# Mutational analysis of a minibinder against a YhcG N-terminal domain-containing protein

The target was a bacterial YhcG N-terminal domain-containing protein.

Target sequence: MVYLQIKELMENARKQVSVKINNILVQTYWKIGKIIIEDEQKNNERAEYRKKLLKELSKKLTKEYGKGFSRSNLQNMRQFYLKYPICQTLSGKLSWSHYCEILSISDDKERAFYERDTH

Starting binder sequence: MSEKEKIKKRKKKALKRLMKSIKKDNDQLIEFLEEIGLSKEIAYRYLMKNLEEIEKIVLQPIKDEENRKEFKKFIKKLKKEVEKKYQ

In silico complex, binder last:
């Protein structure tokens, strides 16, 4: 009885921590997308410039922070900001993986272009 | 298969993965709310509002009418499951 009560408490706490981490990550990825788009608007919106920027960012961020900053994922962050330009539409009920699926469904020709290049 | 057909097939697969994942999360949420002992009325309202918010967020960038209809039907099905659970 006591063991099962404690086990359930720990499992619920772990789930709540996971939800909070996901919310922070989603908001962070939105902000990264914003930074990338604002840089493009200041410099050059050509696809070649963006591909070079994302490749360079992917290399540096992966070296410093590890997995999660592939070129494909950075492109997802960029598209995430474009598709959800107001942060208040972000819900803690959806994970980054869910948003990546939504972006894939939303007919993004730029995403198809980068997927072809990475193979 | 044409490039257009390949893209349509990929989007359908992504939609199905999304719906499967949302259903799994909804089932886990139902279990969690029962574990913490919320009243049936409060749990019902929370679950229904949660599904409505998910639908709004998912459909915001999706413009293809066939995919929108399929996702709306999926959400309606999940709402019916919640209604049956909490009568």
């Amino acid at each position: 009885m006591v063991y099962l009560q404690i086990k359930e408490l720990m499992e619920n706490a772990r789930k709540q921590v996971s939800v909070k981490i996901n919310n922070i990550l989603v908001q962070t990825y939105w902000k990264i997308g914003k930074i990338i788009i604002e840089d493009e608007q200041k410099n050059n919106e050509r696809a070649e410039y963006r591909k070079k920027l994302l490749k360079e960012l992917s290399k540096k961020l992966t070296k410093e922070y590890g997995k999660g900053f592939s070129r494909s994922n950075l492109q997802n962050m960029r598209q995430f900001y474009l598709k959800y330009p107001i942060c208040q539409t972000l819900s803690g009920k959806l994970s980054w993986s869910h948003y990546c699926e939504i972006l894939s469904i939303s007919d993004d020709k730029e995403r198809a272009f980068y997927e072809r290049d990475t193979h | 298969m044409s490039e257009k057909e390949k893209i349509k097939k990929r989007k359908k697969k992504a939609l199905k993965r999304l719906m499967k994942s949302i259903k799994k999360d909804n089932d886990q949420l139902i279990e969690f709310l029962e574990e913490i002992g919320l009243s049936k009325e409060i749990a019902y309202r929370y679950l229904m509002k949660n599904l409505e918010e998910i639908e709004k967020i998912v459909l915001q960038p999706i413009k293809d009418e066939e995919n929108r209809k399929e996702f709306k039907k999926f959400i309606k099905k999940l709402k019916k499951e919640v209604e049956k659970k909490y009568q």

All structures were generated by a model, and effects on binding were predicted from their interfaces rather than measured.

1. The first trial, p.Ala14Trp/p.Ile36Leu, was predicted to impair binding relative to the starting binder, which served as the reference. Ala14, in the binder's first helix, had rested against target Ile105, while Ile36 only grazed target Asn12. The variant could not be placed reliably, perhaps because tryptophan was too bulky for the space beside Ile105.

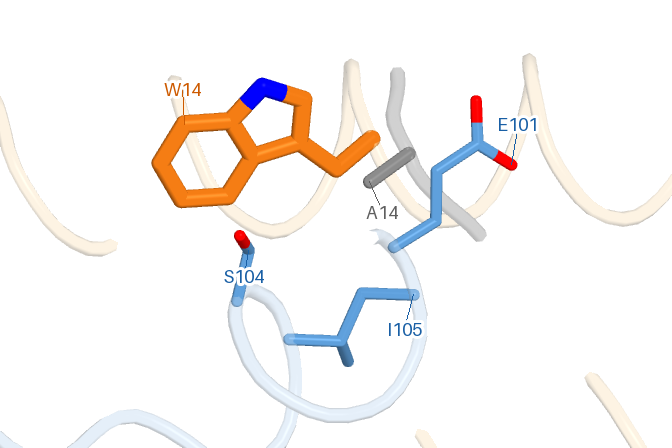
The p.Ala14Trp site near target Glu101, Ser104 and Ile105, with the old side chain gray, the new one orange and target residues blue. In every panel, a dashed line is a polar contact in that particular model; the discussion ignores those that don't recur across predictions.

2. With p.Ser21Asp/p.Leu29Phe, predicted affinity fell sharply. Binder Ser21 had hydrogen-bonded to target His98, whereas Leu29 had no stable partner. No dependable complex emerged, and a charged carboxylate may have been a poor substitute for the small hydroxyl.

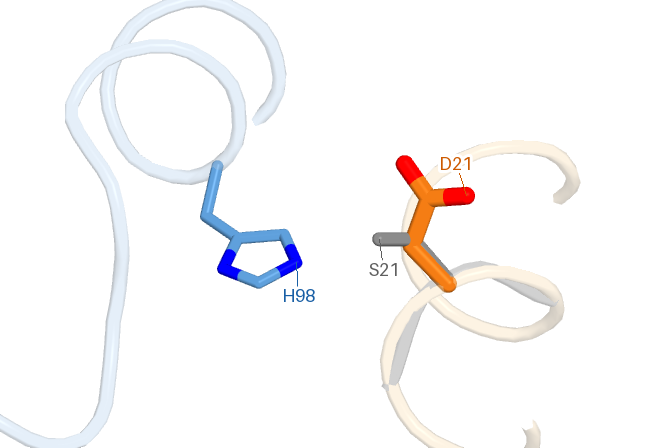
The p.Ser21Asp site near target His98, overlaid on the reference pose.

3. The variant p.Arg17Gln/p.Leu18Ile/p.Gln60Leu came out far behind in the prediction. Binder Arg17 had formed a salt bridge with target Glu101, Leu18 had nestled against target His98, Glu101 and Ile102, and Gln60 had bonded to the backbone of target Lys83. Glutamine cannot form a salt bridge and isoleucine branches closer to the backbone, but the uncertain pose left the cause unresolved.

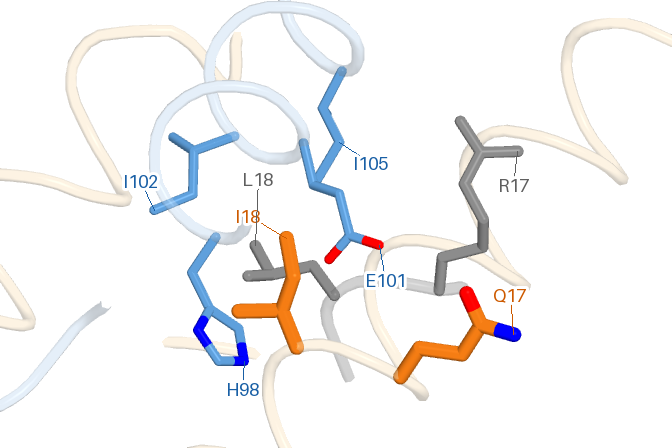
The p.Arg17Gln/p.Leu18Ile sites near target His98, Glu101, Ile102 and Ile105.

4. By the model, p.Arg17Leu/p.Ser21Lys/p.Asp25Glu was much less likely to bind. It removed both the charge facing target Glu101 and the hydroxyl facing target His98, which Asp25 had only brushed. Either loss could explain why no convincing binding mode was found.

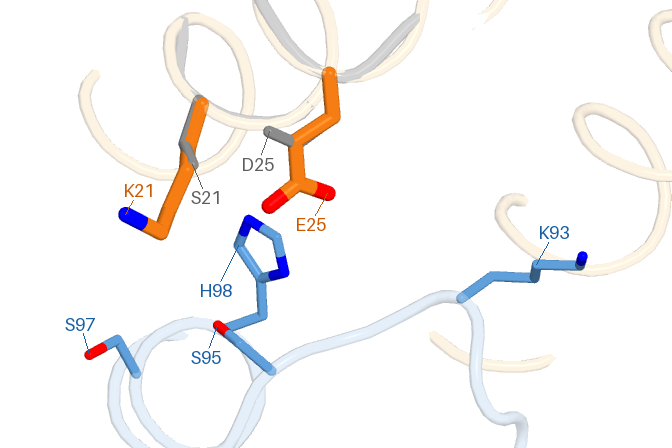
The p.Ser21Lys/p.Asp25Glu sites near target Lys93, Ser97 and His98, overlaid on the reference pose.

5. The pair p.Lys11Gln/p.Lys16Glu was predicted to strengthen binding and became the reference. Binder Lys11 had simply lain against target Ile105. Gln11 kept that contact and added hydrogen bonds to target Asp108 and the backbone of Ile105 and Asp107. An amide, being both donor and acceptor, plausibly suited this exposed backbone. Position 16 had no steady partner in either form, although its charge reversal may have contributed.

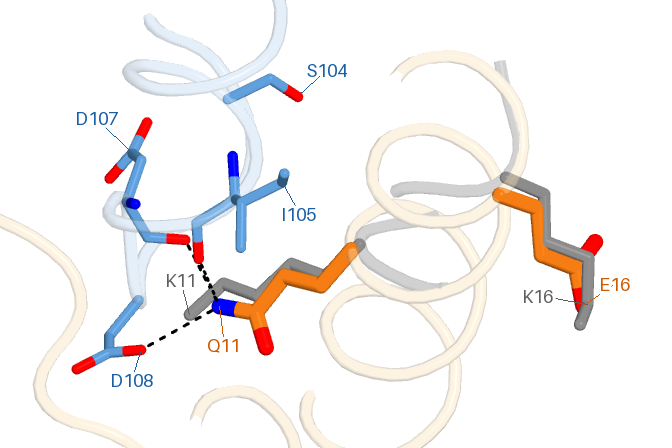
The p.Lys11Gln/p.Lys16Glu sites with target Ser104, Ile105, Asp107 and Asp108.

6. Predicted affinity fell steeply with p.Arg10Lys/p.Pro61Ile, and the binder's placement became unreliable. In the reference, Arg10 had hydrogen-bonded to target Ser104 and the backbone of Ser104, Asp107 and Lys109. Pro61, in the loop after the second helix, had sat among target Lys83, Tyr84, Ile102 and Ser106. Lysine lacks arginine's broad array of donors and isoleucine lacks proline's rigid ring, so either could have been responsible.

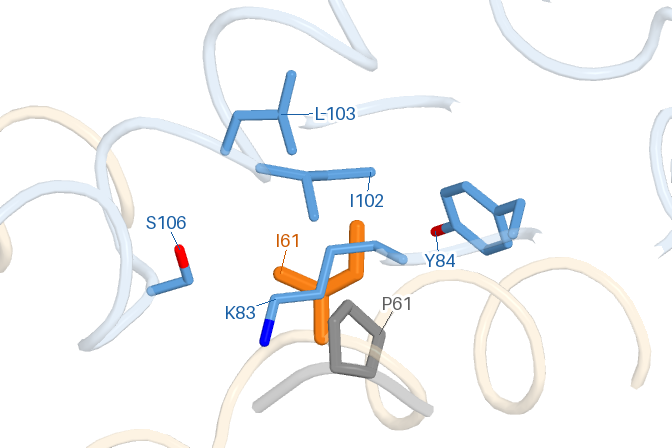
The p.Pro61Ile site near target Lys83, Tyr84, Ile102 and Ser106.

7. In the second helix, p.Ile54Val/p.Ile57Phe was predicted to weaken binding. Val54 preserved the contact with target Leu94. Phe57 retained a backbone hydrogen bond to target Tyr84, but its side chain lay against Thr89 and Leu90 instead of Tyr84, Leu94 and Tyr99. Binder Val58 gained contact with target Leu94 while Leu18 lost Ile102, suggesting that the ring had shifted the fit.

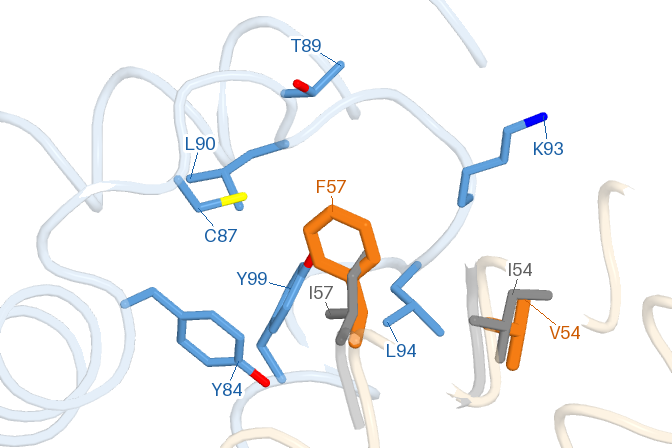
The p.Ile54Val/p.Ile57Phe sites near target Tyr84, Thr89, Leu90, Leu94 and Tyr99.

8. The mutation p.Lys69Glu left predicted affinity essentially unchanged and was not kept. Neither side chain at this third-helix position engaged the target steadily.

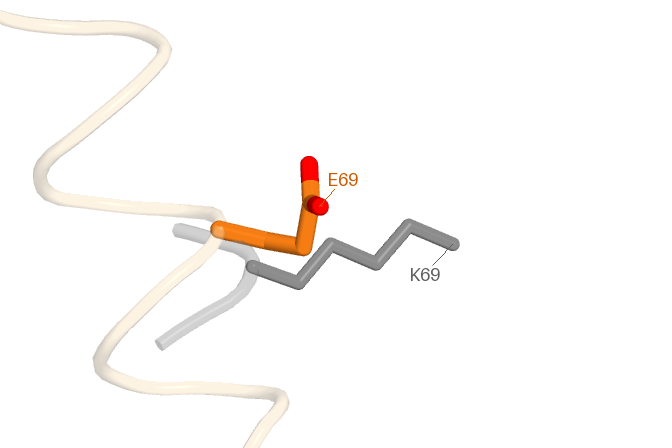
The p.Lys69Glu site, with no target residue close enough to draw.

9. The combination p.Ile7Val/p.Gln11Leu/p.Gln60Met was predicted to impair binding severely. Binder Ile7 had touched target Asp108 and Lys109, and the glutamines had bonded to target backbone around Ile105 and at Lys83. Shortening the isoleucine and removing both amides gave no trustworthy pose, possibly because too much polar anchoring was lost.

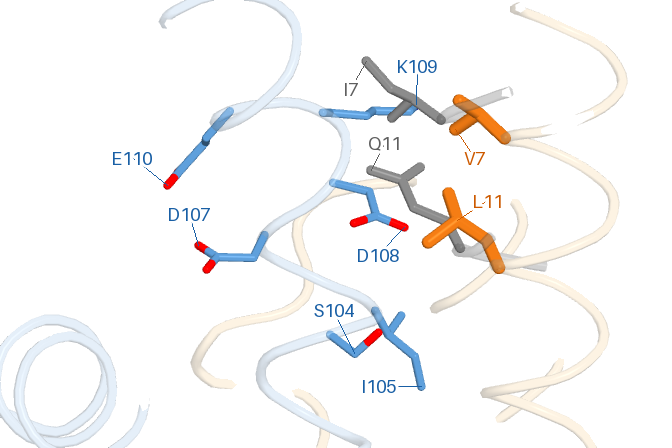
The p.Ile7Val/p.Gln11Leu sites near target Ile105, Asp107, Asp108 and Lys109.

10. The variant p.Asn50Glu/p.Pro61Gln came out well behind in the prediction. Binder Asn50 had hydrogen-bonded to target Lys93. Glutamate could in principle pair with that lysine, so suspicion fell on the lost proline, although no complex was modelled firmly enough to confirm this.

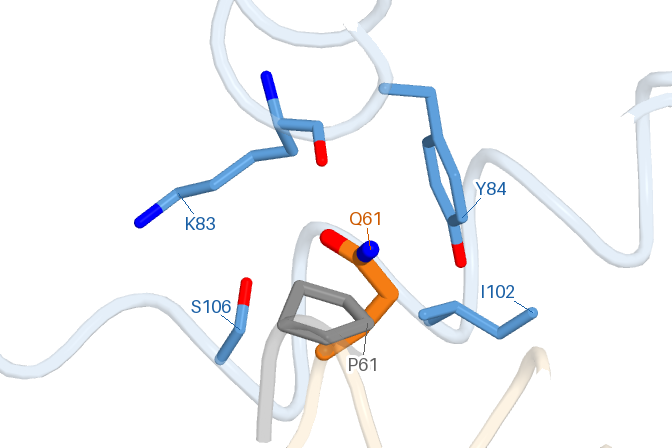
The p.Pro61Gln site near target Lys83, Tyr84, Ile102 and Ser106, overlaid on the reference pose.

11. With p.Tyr46Lys/p.Ile57Glu/p.Gln60Leu, predicted affinity rose, and the variant became the reference. Glu57 kept the backbone bond to target Tyr84, lay along Leu90 and Leu94, and gained hydrogen bonds to Tyr99 and to Ser91, including its backbone. This partly hydrophobic site apparently offered donors that isoleucine could not use. Leu60 stayed against target Tyr84 but gave up the bond to Lys83, and Lys46 lost the tyrosine's marginal contact with target Lys93. Glu57 was the likeliest contributor, but was not tested alone.

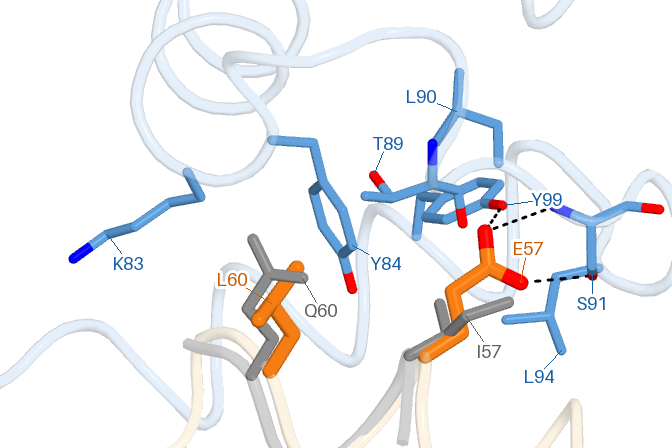
The p.Ile57Glu/p.Gln60Leu sites near target Lys83, Tyr84, Ser91, Leu94 and Tyr99.

12. The model made p.Glu57His/p.Ile62Thr far less likely to bind. His57 still bonded to target Tyr84 and Tyr99, but exchanged the Ser91 bonds for one to the Thr89 backbone. In the binder's loop, the smaller, polar Thr62 barely reached target Ile105, which Ile62 had covered. Although binder Asp25 gained a bond to target His98, Arg10 released Ser104 and Ala14 left Ile105, suggesting a broader loosening.

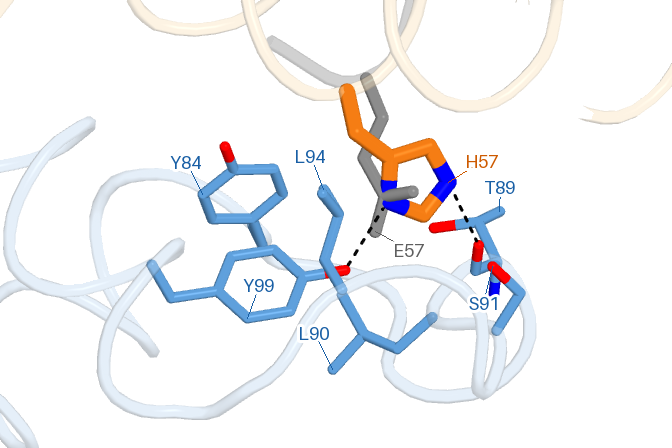
The p.Glu57His site near target Tyr84, Thr89, Ser91 and Tyr99.

13. The single mutation p.Phe32His was predicted to improve binding and was carried forward as the reference. Phe32 had touched target Asn12 in the starting design, but by this stage neither it nor histidine had a stable partner. The contacts did not explain the gain.

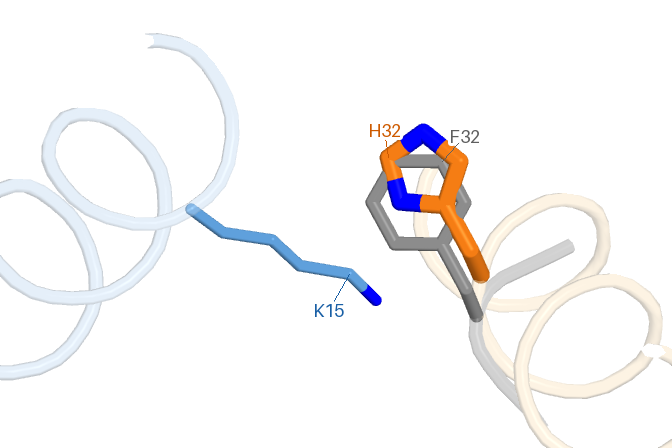
The p.Phe32His site near target Lys15.

14. The charge reversal p.Glu35Lys made no appreciable difference to predicted binding, and the reference stood. It removed a like-charge approach to target Glu8 without creating a lasting contact, so that repulsion probably mattered little.

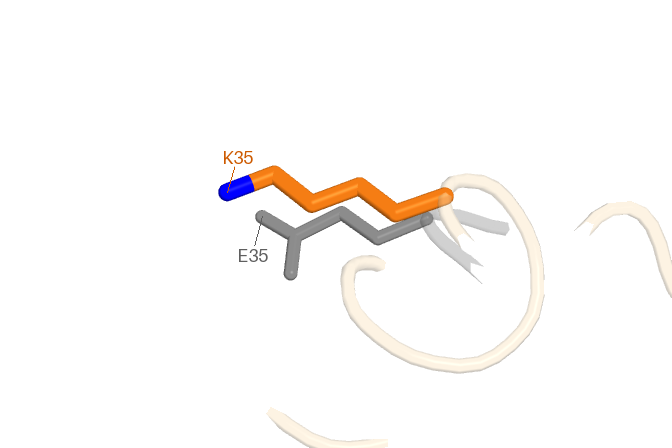
The p.Glu35Lys site, with no target residue close enough to draw.

15. The variant p.Gln11Tyr/p.Leu15Trp/p.Ile54Met came out behind in the prediction. Both aromatic residues still touched target Ile105, but Tyr11 lacked glutamine's bonds to the backbone of Ile105 and Asp107. Met54 kept target Leu94 and lost Lys93. Binder Ile7 and Arg10 also parted from target Lys109 and Ser104, respectively, so added bulk seemed a poor exchange for hydrogen bonds.

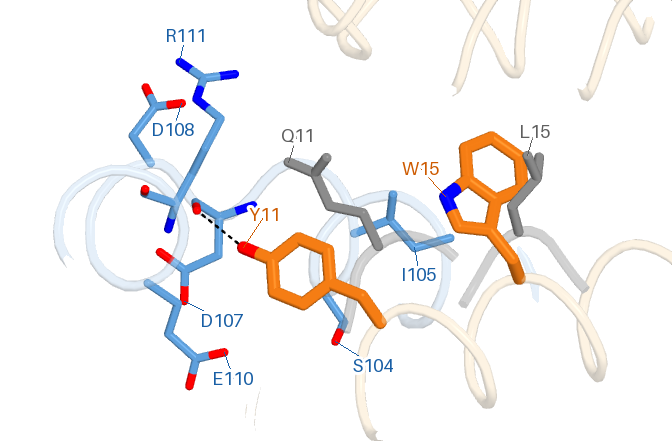
The p.Gln11Tyr/p.Leu15Trp sites near target Ser104, Ile105, Asp107 and Asp108.

16. On its own, p.Asp25Trp was predicted to weaken binding. Binder Asp25 had only skimmed target His98, whereas tryptophan lay against target Lys93. The added contact brought no benefit, and the contacts offered no clear reason for the decline.

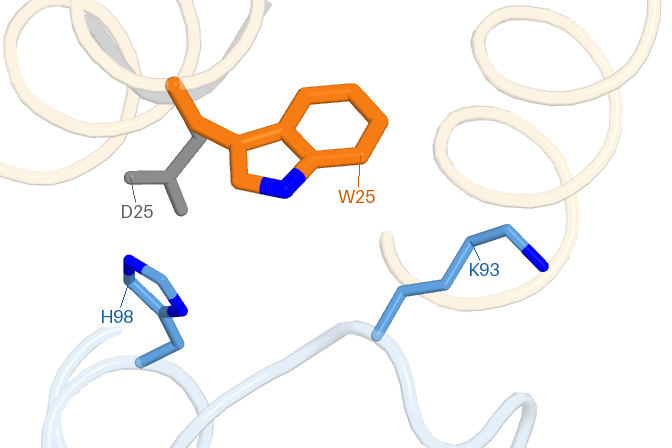
The p.Asp25Trp site near target Lys93 and His98.

17. Predicted affinity dropped markedly with p.Arg17Phe/p.Leu18Phe/p.Val58Phe. These mutations abolished the salt bridge to target Glu101 and enlarged binder residues that had fitted against target Ile102. No credible pose remained, consistent with crowding, the lost charge, or both.

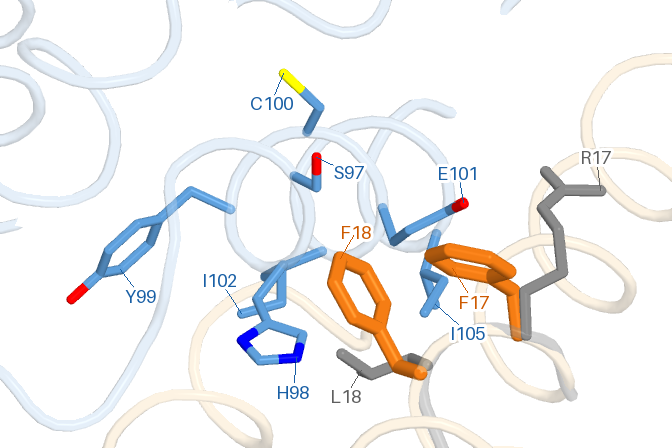
The p.Arg17Phe/p.Leu18Phe sites near target His98, Glu101 and Ile102, overlaid on the reference pose.

18. The combination p.Asp25Thr/p.Leu60Met/p.Ile62Lys was predicted to impair binding greatly. Thr25 made no stable contact, and Met60 stayed against target Tyr84. Lys62 abandoned target Ile105 and only grazed Ser106, while binder Arg10 lost its bonds to target Ser104 and Asp107. As in trial 12, a polar residue at position 62 accompanied disruption around Arg10, suggesting that Ile62 helped seat the first helix.

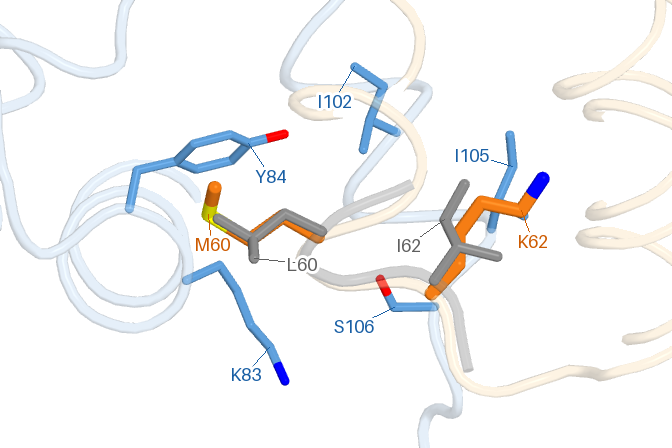
The p.Leu60Met/p.Ile62Lys sites near target Tyr84, Ile105 and Ser106.

19. By the model, p.Arg17Pro/p.Ser21Tyr/p.Pro61Glu was far less likely to bind, and its position was ill defined. Proline removed the partner of target Glu101 and may have distorted the first helix. Tyrosine put a large ring where serine had met target His98, and glutamate replaced the proline beside target Tyr84 and Ile102.

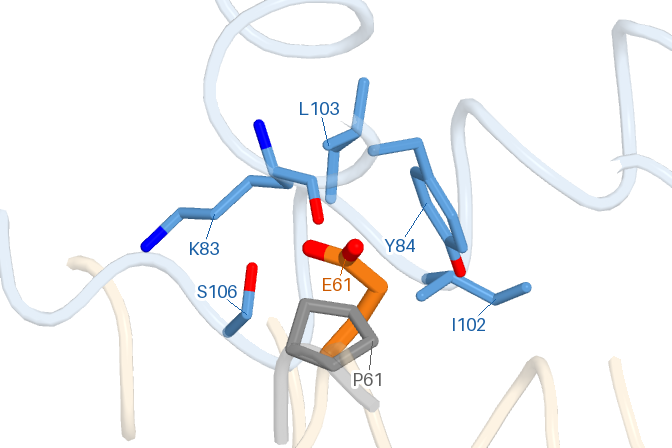
The p.Pro61Glu site near target Lys83, Tyr84 and Ile102, overlaid on the reference pose.

The best design was that of trial 13, carrying p.Lys11Gln/p.Lys16Glu/p.Phe32His/p.Tyr46Lys/p.Ile57Glu/p.Gln60Leu. It came out far ahead of the starting binder in the prediction, with a confidently modelled interface.

Final binder sequence: MSEKEKIKKRQKKALERLMKSIKKDNDQLIEHLEEIGLSKEIAYRKLMKNLEEIEKEVLLPIKDEENRKEFKKFIKKLKKEVEKKYQ

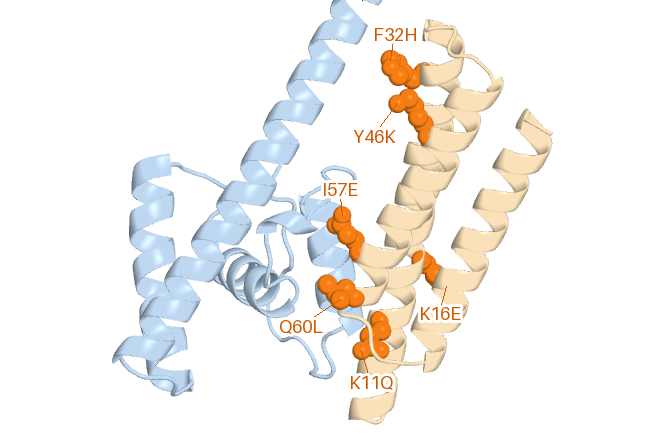
The final complex, with the target pale blue, the binder pale orange and side chains differing from the start as orange spheres.

Overall, the predictions favored compact nonpolar side chains over the target's hydrophobic surface: binder Ala14, Leu15 and Ile62 on Ile105, Leu18 and Val58 on Ile102, Ile54 on Leu94, and Leu60 and Pro61 on Tyr84. Around these, they favored well-matched polar partners: binder Arg10 and Gln11 for the target backbone from Ser104 to Asp107, Arg17 for Glu101, Ser21 for His98, and Glu57 for Ser91 and Tyr99. Histidine was preferred to phenylalanine at binder position 32, without an evident structural reason.

The predictions disfavored large aromatic residues at the binder's contact positions, polar residues at position 62, and replacement of Arg17, Ser21 or Pro61, while peripheral charge reversals at 35 and 69 offered nothing. Because most mutations were made in combination, many of these preferences remained inferences.